The target was the bifunctional protein PyrR from Macrococcus caseolyticus.

Target sequence: MDKRIILDDKAIDRTLTRIAHEILENNKGAHDLVLLGIRTRGIYLAQRIQSKIEKIDGITVPTGVLDVTQYRDDITDRVSQDVVAYKIDTDMNNRHVVIVDDVLYTGRTVRASLDAILDHVRPKRISLATLIDRGHRELPIRADFIGKNIPTALSEEIVVMLDEVDDKTQVYIK

Starting minibinder, 74 residues: MNKEKLKEIVDEFYEKVLEHQEKYPNGKASIPLVVTDKDGEKVSSAIYKVKINDEFLELLAEYMEKLLKVVDER

Backbone model:
Amino acid sequence: MDKRIILDDKAIDRTLTRIAHEILENNKGAHDLVLLGIRTRGIYLAQRIQSKIEKIDGITVPTGVLDVTQYRDDITDRVSQDVVAYKIDTDMNNRHVVIVDDVLYTGRTVRASLDAILDHVRPKRISLATLIDRGHRELPIRADFIGKNIPTALSEEIVVMLDEVDDKTQVYIK
Amino acid sequence: MNKEKLKEIVDEFYEKVLEHQEKYPNGKASIPLVVTDKDGEKVSSAIYKVKINDEFLELLAEYMEKLLKVVDER
Repeated sequence: MDKRIILDDKAIDRTLTRIAHEILENNKGAHDLVLLGIRTRGIYLAQRIQSKIEKIDGITVPTGVLDVTQYRDDITDRVSQDVVAYKIDTDMNNRHVVIVDDVLYTGRTVRASLDAILDHVRPKRISLATLIDRGHRELPIRADFIGKNIPTALSEEIVVMLDEVDDKTQVYIK
Repeated sequence: MNKEKLKEIVDEFYEKVLEHQEKYPNGKASIPLVVTDKDGEKVSSAIYKVKINDEFLELLAEYMEKLLKVVDER
């Protein structure tokens, strides 16, 4: 299949700057924000957003990690998602937690993230930021902050590459 | 109390727990780890879902010893 470049590095940078401004406007500043990046690329996106918020408001937003695993569901024989750990160096109770992911697909990873967070803490609010929404939701879950909506065929795959792990920053469809 | 050293130890333990989860998937024990300063403010917080077996208990004992050494440094 031919690759189609959707966003180059400059477009991703502009998009993350816009998302940072949208988060700050929605929250009326950065004081109570917490970012949780879903490993792997969600972490690096969260760190880029954190840096942009610091540049805009002078505040370093606490940023943590969510680790997700896939498993085969005994009943459906489908691959499913579970959060196996998260780590954050602040109290999340009564704070605005923003989950950051690279691609929103079925919504199942986000559902697992919500379950893991709410099991032990009571945030004031939980929001979702995603660089790409590719469609094919299987749950009533939408991102509050979206980089780009790119409806895809089921056979297509969105690939997010970030310099932090991939030697290149771009988004393409294959 | 050396907060940065405590964070490093928690970060290292977190990665070791992820390795344990790969070896023993589908663990159901939820283990919170919260490290606070003397004023009760959280220095680091983590939650793990793990299979508790002898290998995990050895890992936990190793990292509790590392944390205790930092507490004993004054």

No experiment stands behind these structures or binding outcomes; all are predictions.

## Mutant 1: K49→L

The K49→L mutant was predicted to bind far less tightly than the starting design. On the binder's second strand, K49 had formed a salt bridge with target D82, while resting against target V84 and sharing a backbone hydrogen bond with it. With leucine, no reliable complex emerged. Leucine can make the same backbone bond, so the missing positive charge was the likelier cause. K49 stayed.

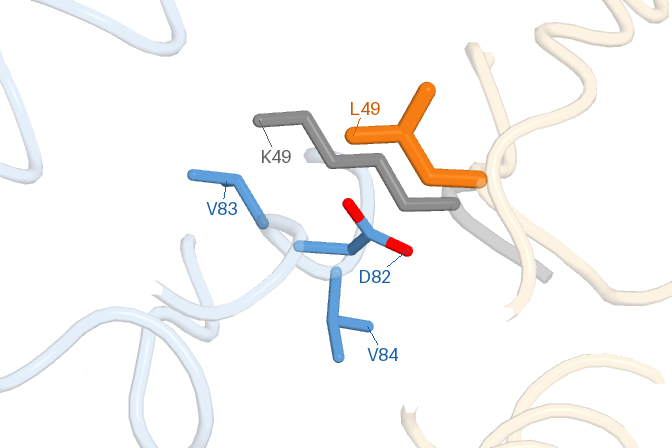
K49→L beside target D82, V83 and V84, with the old side chain gray, the new one orange and target residues blue. Only one of the repeated predictions is pictured each time, with dashes for its possible hydrogen bonds; the text counts only contacts that most of the models share.

## Mutant 2: K42→V

The computed effect of K42→V, judged against the starting design, was an improvement. The lysine, in a binder loop, had leaned on target D91 and formed a salt bridge with it. Valine gave up the charge pair but touched both target T90 and D91, and binder Y48 gained contact with target A85. A compact side chain may have fitted this target loop better than a long, flexible one. This mutant became the working design.

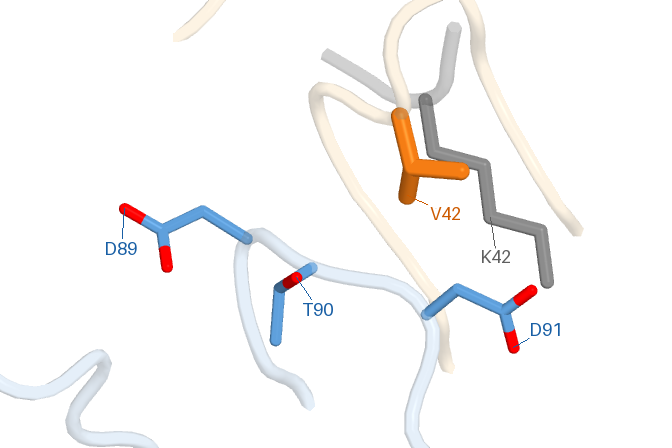
K42→V with target D89, T90 and D91.

## Mutant 3: I47→A

The thing to know about I47→A was that it strengthened the modelled interaction. Like isoleucine, alanine on the binder's second strand paired its backbone with target Y86 and touched target Y86 and H120. The unchanged contacts did not explain the gain, although less bulk might have let the paired strands settle more easily. The substitution joined K42→V in the working design.

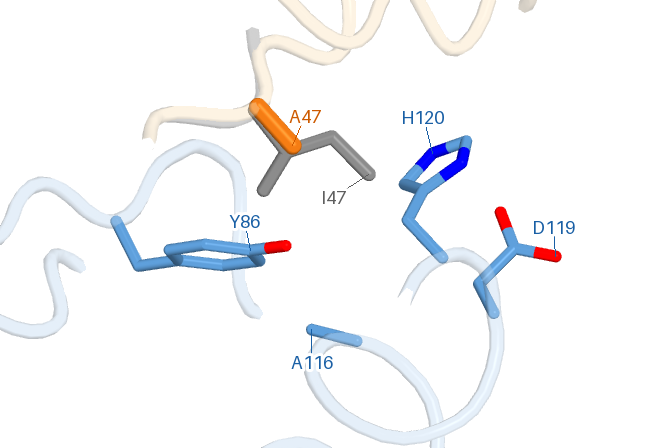
I47→A with target Y86, A116, D119 and H120.

## Mutant 4: V42→K

With V42→K, the binder was expected to grip the target far worse than the working design did. Restoring the loop lysine removed the valine that had lain against target T90 and D91, and the binder could no longer be placed with confidence. This supported the preference for valine, and suggested that binder A47 could not make up for its loss. V42 stayed.

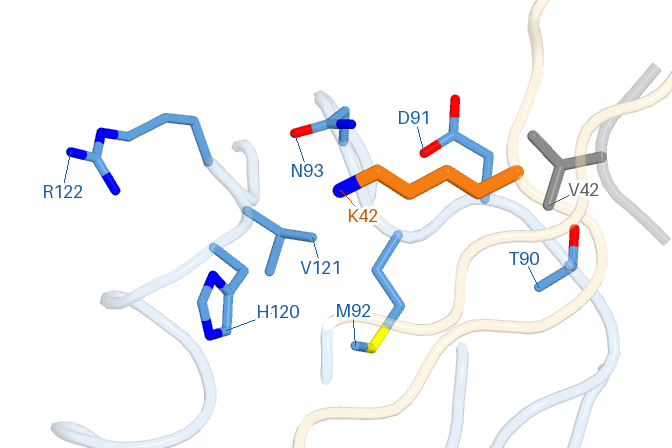
V42→K laid onto the earlier design's pose, near target T90 and D91.

## Mutant 5: Y14→F

Taken alone, Y14→F gave much weaker predicted binding than the working design. Y14, on the binder's first helix, had lain across target V65, D67, A85, Y86 and K87, hydrogen bonding to D67 and the backbone of A85. Phenylalanine kept the ring, yet yielded no dependable binding mode. Since only the hydroxyl was removed, its hydrogen bonds probably anchored the helix. Y14 was retained.

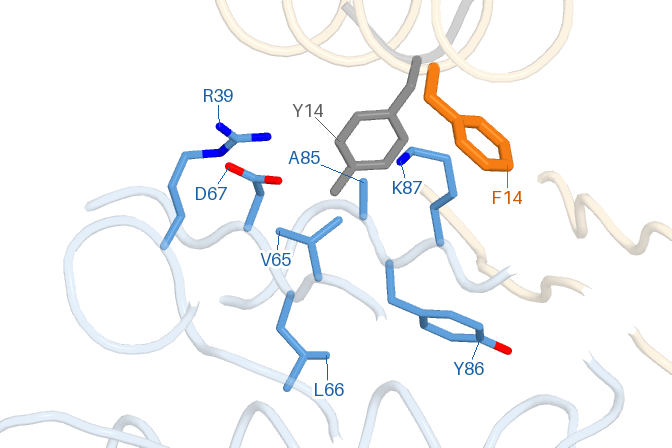
Y14→F overlaid on the earlier pose, with target V65, D67, A85, Y86 and K87.

## Mutant 6: L18→R

The computed verdict on L18→R was sharply reduced binding. L18, on the binder's first helix, had rested against target D67. Arginine formed a salt bridge with D67 but also pressed against the positively charged target R39. Binder Y14 lost its packing against target A85 and Y86, and binder Q21 lost its hydrogen bond to the target V84 backbone. Repulsion and disturbed neighbours apparently outweighed the new charge pair, and L18 stayed.

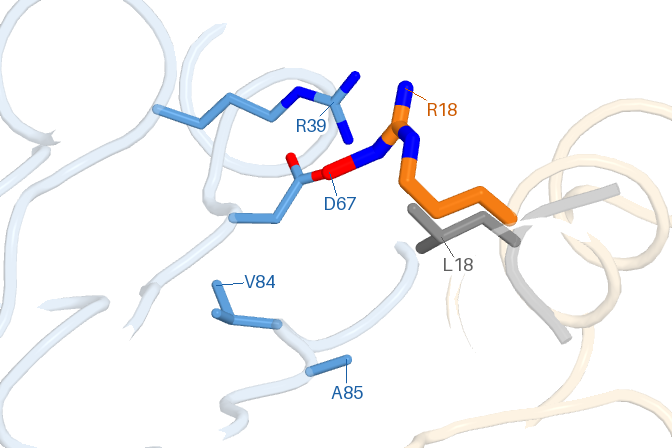
L18→R with target R39, D67, V84 and A85.

## Mutant 7: D11→G

The D11→G mutant was predicted to bind far less tightly than the working design. D11, on the binder's first helix, had formed a salt bridge with target K87; with glycine, the binder's position became uncertain. Glycine both removes the charge and tends to destabilize helices, so either effect could have contributed. D11 was kept.

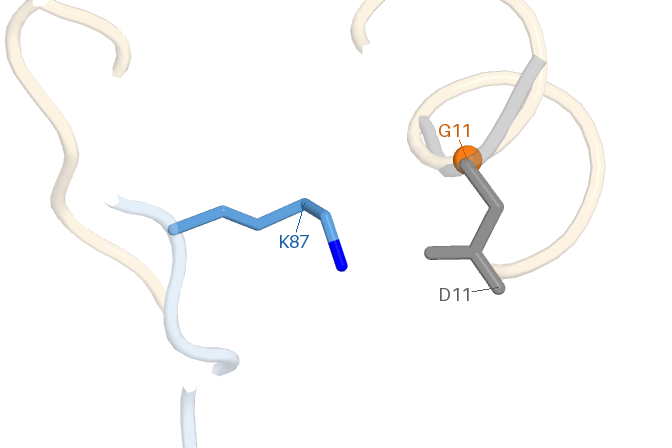
D11→G superimposed on the earlier pose, beside target K87.

## Mutant 8: S30→L

Judged against the working design, the modelled effect of S30→L was a reduction in binding. S30, on the binder's first strand, had hydrogen bonded to target H120. Leucine instead lay against target D119 and H120. Nonpolar contact with these polar residues seemed a poor exchange for the hydrogen bond, and serine remained.

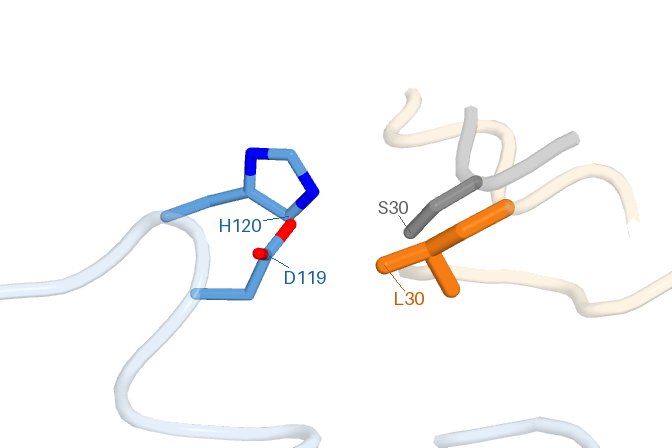
S30→L with target D119 and H120.

## Mutant 9: S44→P

The main point about S44→P was that it greatly weakened the predicted interaction. S44, on the binder's second strand, had only grazed target I88 and D89, yet proline left no trustworthy complex. Proline restricts the backbone and lacks an amide hydrogen, so it may have distorted the strand where neighbouring binder S45 paired with target I88. It was not carried forward.

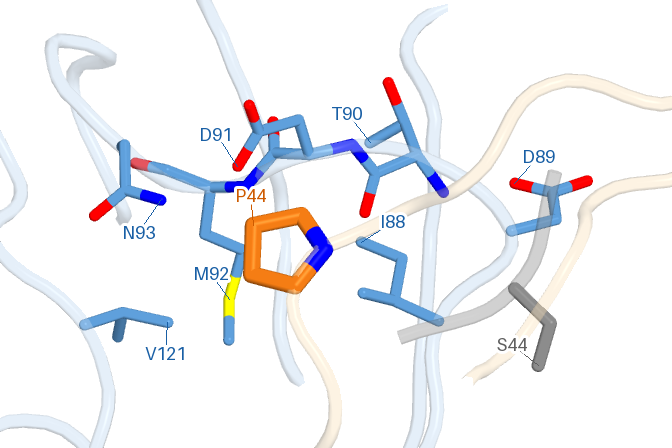
S44→P laid onto the earlier pose, near target I88, D89 and T90.

## Mutant 10: Y14→A

With Y14→A, the binder's computed grip was far worse than the working design's. Alanine removed both the ring that had covered target V65, D67 and A85 through K87 and the hydroxyl that had bonded to D67 and A85. No convincing placement remained. Alanine suits helices, which pointed to lost contacts more than a damaged fold. Tyrosine stayed.

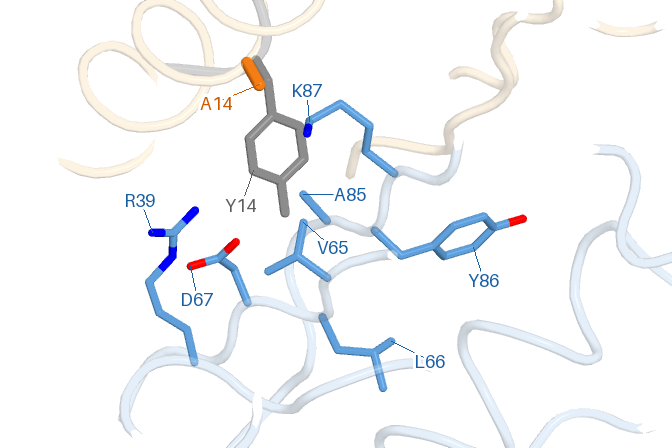
Y14→A overlaid on the earlier pose, facing target V65, D67, A85, Y86 and K87.

## Mutant 11: S30→Y

On its own, S30→Y lowered predicted binding relative to the working design. The binder's first strand lost its hydrogen bond to target H120 as tyrosine reached target A116 instead, and binder V10 lost contact with target K87. As with leucine, a larger side chain seemed unable to replace serine's short polar link, even with a hydroxyl of its own. S30 was retained.

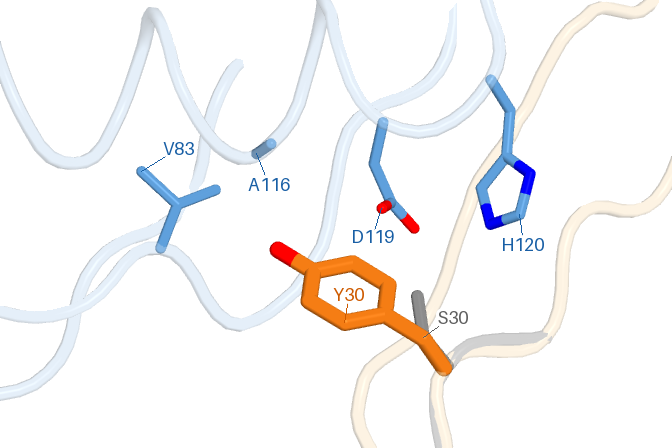
S30→Y with target V83, A116, D119 and H120.

## Mutant 12: L18→D

The verdict on L18→D was a large drop in expected binding. The binder's helix leucine had touched target D67, and aspartate produced no well-defined complex. A negative charge there would probably repel D67. Together with the arginine result, this suggested that a position near both target R39 and D67 suited an uncharged residue. The working design kept leucine.

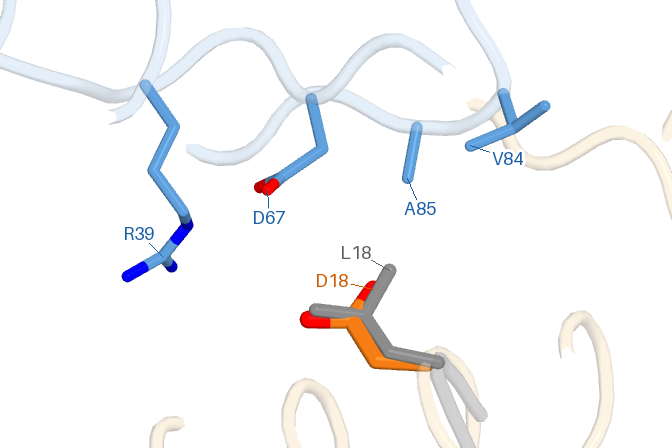
L18→D superimposed on the earlier pose, with target R39, D67, V84 and A85.

## Mutant 13: P32→F

The P32→F mutant was predicted to bind more tightly than the working design. On the binder's first strand, both residues touched target H120. Elsewhere, binder S44 gained a hydrogen bond to target D89, and binder D11 settled against target K87, though it also approached the like-charged D89. Binder Y48 lost contact with target A85. The gain might have come from an aromatic ring against histidine, a more regular strand without proline, or the shifted contacts. P32→F entered the working design.

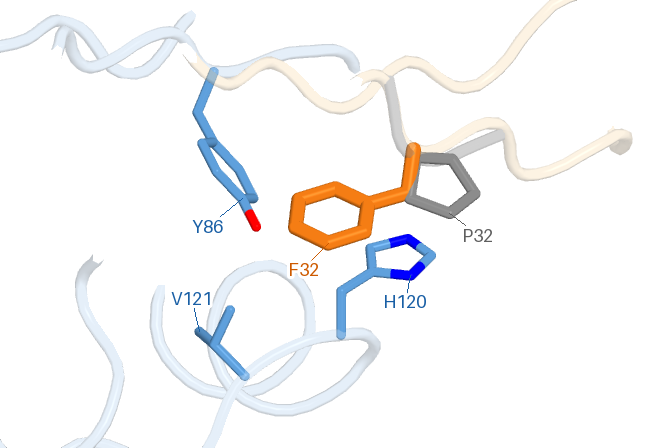
P32→F with target Y86, H120 and V121.

## Mutant 14: E22→K

The computed effect of E22→K, judged against the working design, was roughly neutral. Neither residue at this position on the binder's first helix made lasting contact with the target, which probably explained why reversing the charge mattered so little. E22 stayed.

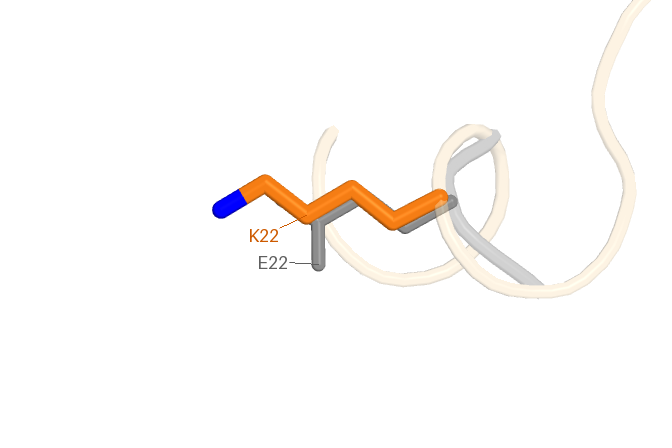
E22→K, with no target residue close enough to be drawn.

## Mutant 15: Y14→V

The finding for Y14→V was that it severely weakened the modelled interaction. No reliable arrangement replaced the one in which the binder's tyrosine had spanned target V65, D67 and A85 through K87. Valine was presumably too short to cover that surface, and its side chain could not hydrogen bond to D67 or A85. The substitution was dropped.

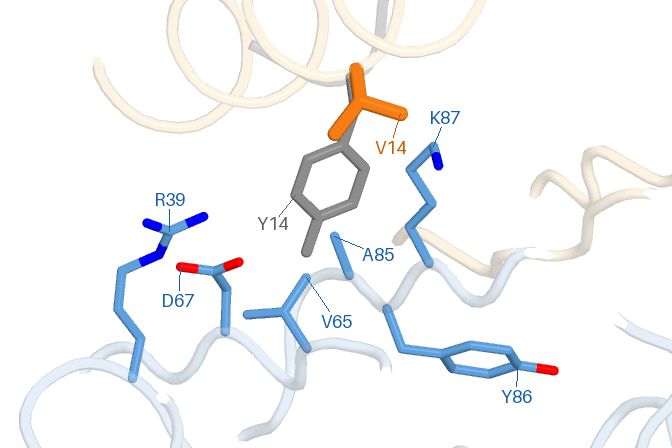
Y14→V laid onto the earlier pose, beside target V65, D67, A85, Y86 and K87.

## Mutant 16: Y14→I

With Y14→I, the binder was expected to hold the target far less well than the working design did. Although larger than valine, isoleucine also left the complex unresolved. Like every replacement tried at this helix position, it lacked the hydroxyl that had reached target D67 and A85, suggesting that hydrophobic bulk was insufficient. Y14 remained.

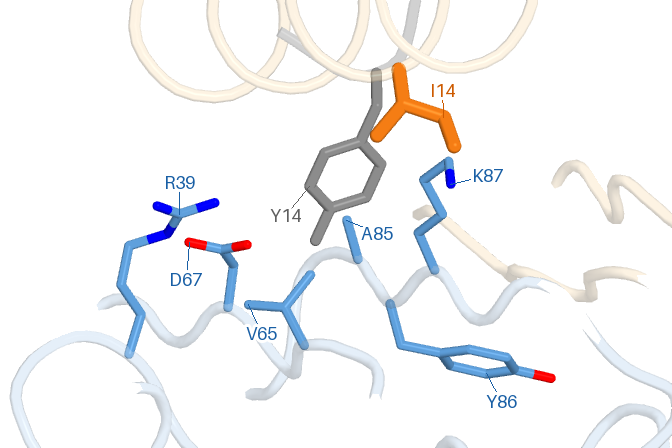
Y14→I overlaid on the earlier pose, near target V65, D67, A85, Y86 and K87.

## The final design

The best design overall carried P32→F + K42→V + I47→A, and its predicted binding ranked far above that of the starting design.

Final sequence: MNKEKLKEIVDEFYEKVLEHQEKYPNGKASIFLVVTDKDGEVVSSAAYKVKINDEFLELLAEYMEKLLKVVDER

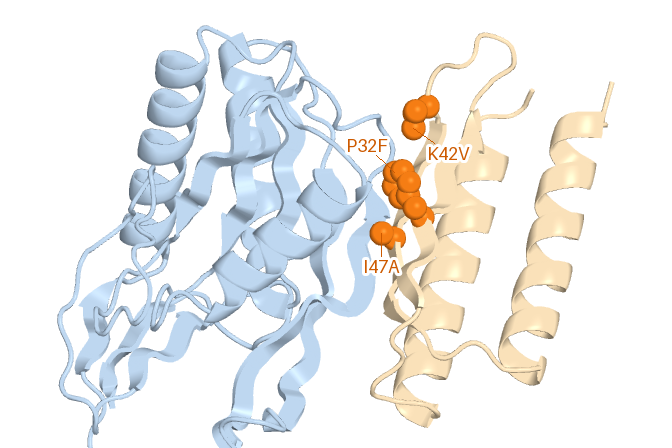
The whole final complex, with the target pale blue, the binder pale orange and side chains that differ from the start as orange spheres.

## What the predictions favored

The predictions favored a binder whose second strand paired with the target's backbone, joining binder S45, A47 and K49 to target I88, Y86 and V84, respectively. Along that strand they preferred a small residue at 47 and a positive charge at 49, facing target D82. In the preceding binder loop, compact valine at 42 suited target T90 and D91.

On the binder's first helix, they favored tyrosine at 14, with its ring against the target's strands and its hydroxyl bonded to target D67 and A85. They also favored aspartate at 11, opposite target K87, and uncharged leucine at 18. Binder E15 paired with target R39 and binder Q21 bonded to the target V84 backbone, but neither was varied. Around target H120, the preferred binder residues were small, polar serine at 30 and aromatic phenylalanine at 32.

The predictions argued against replacing binder Y14, even with phenylalanine, and against glycine at 11, either charge at 18, bulk at 30, lysine at 42, proline at 44 and loss of the charge at 49.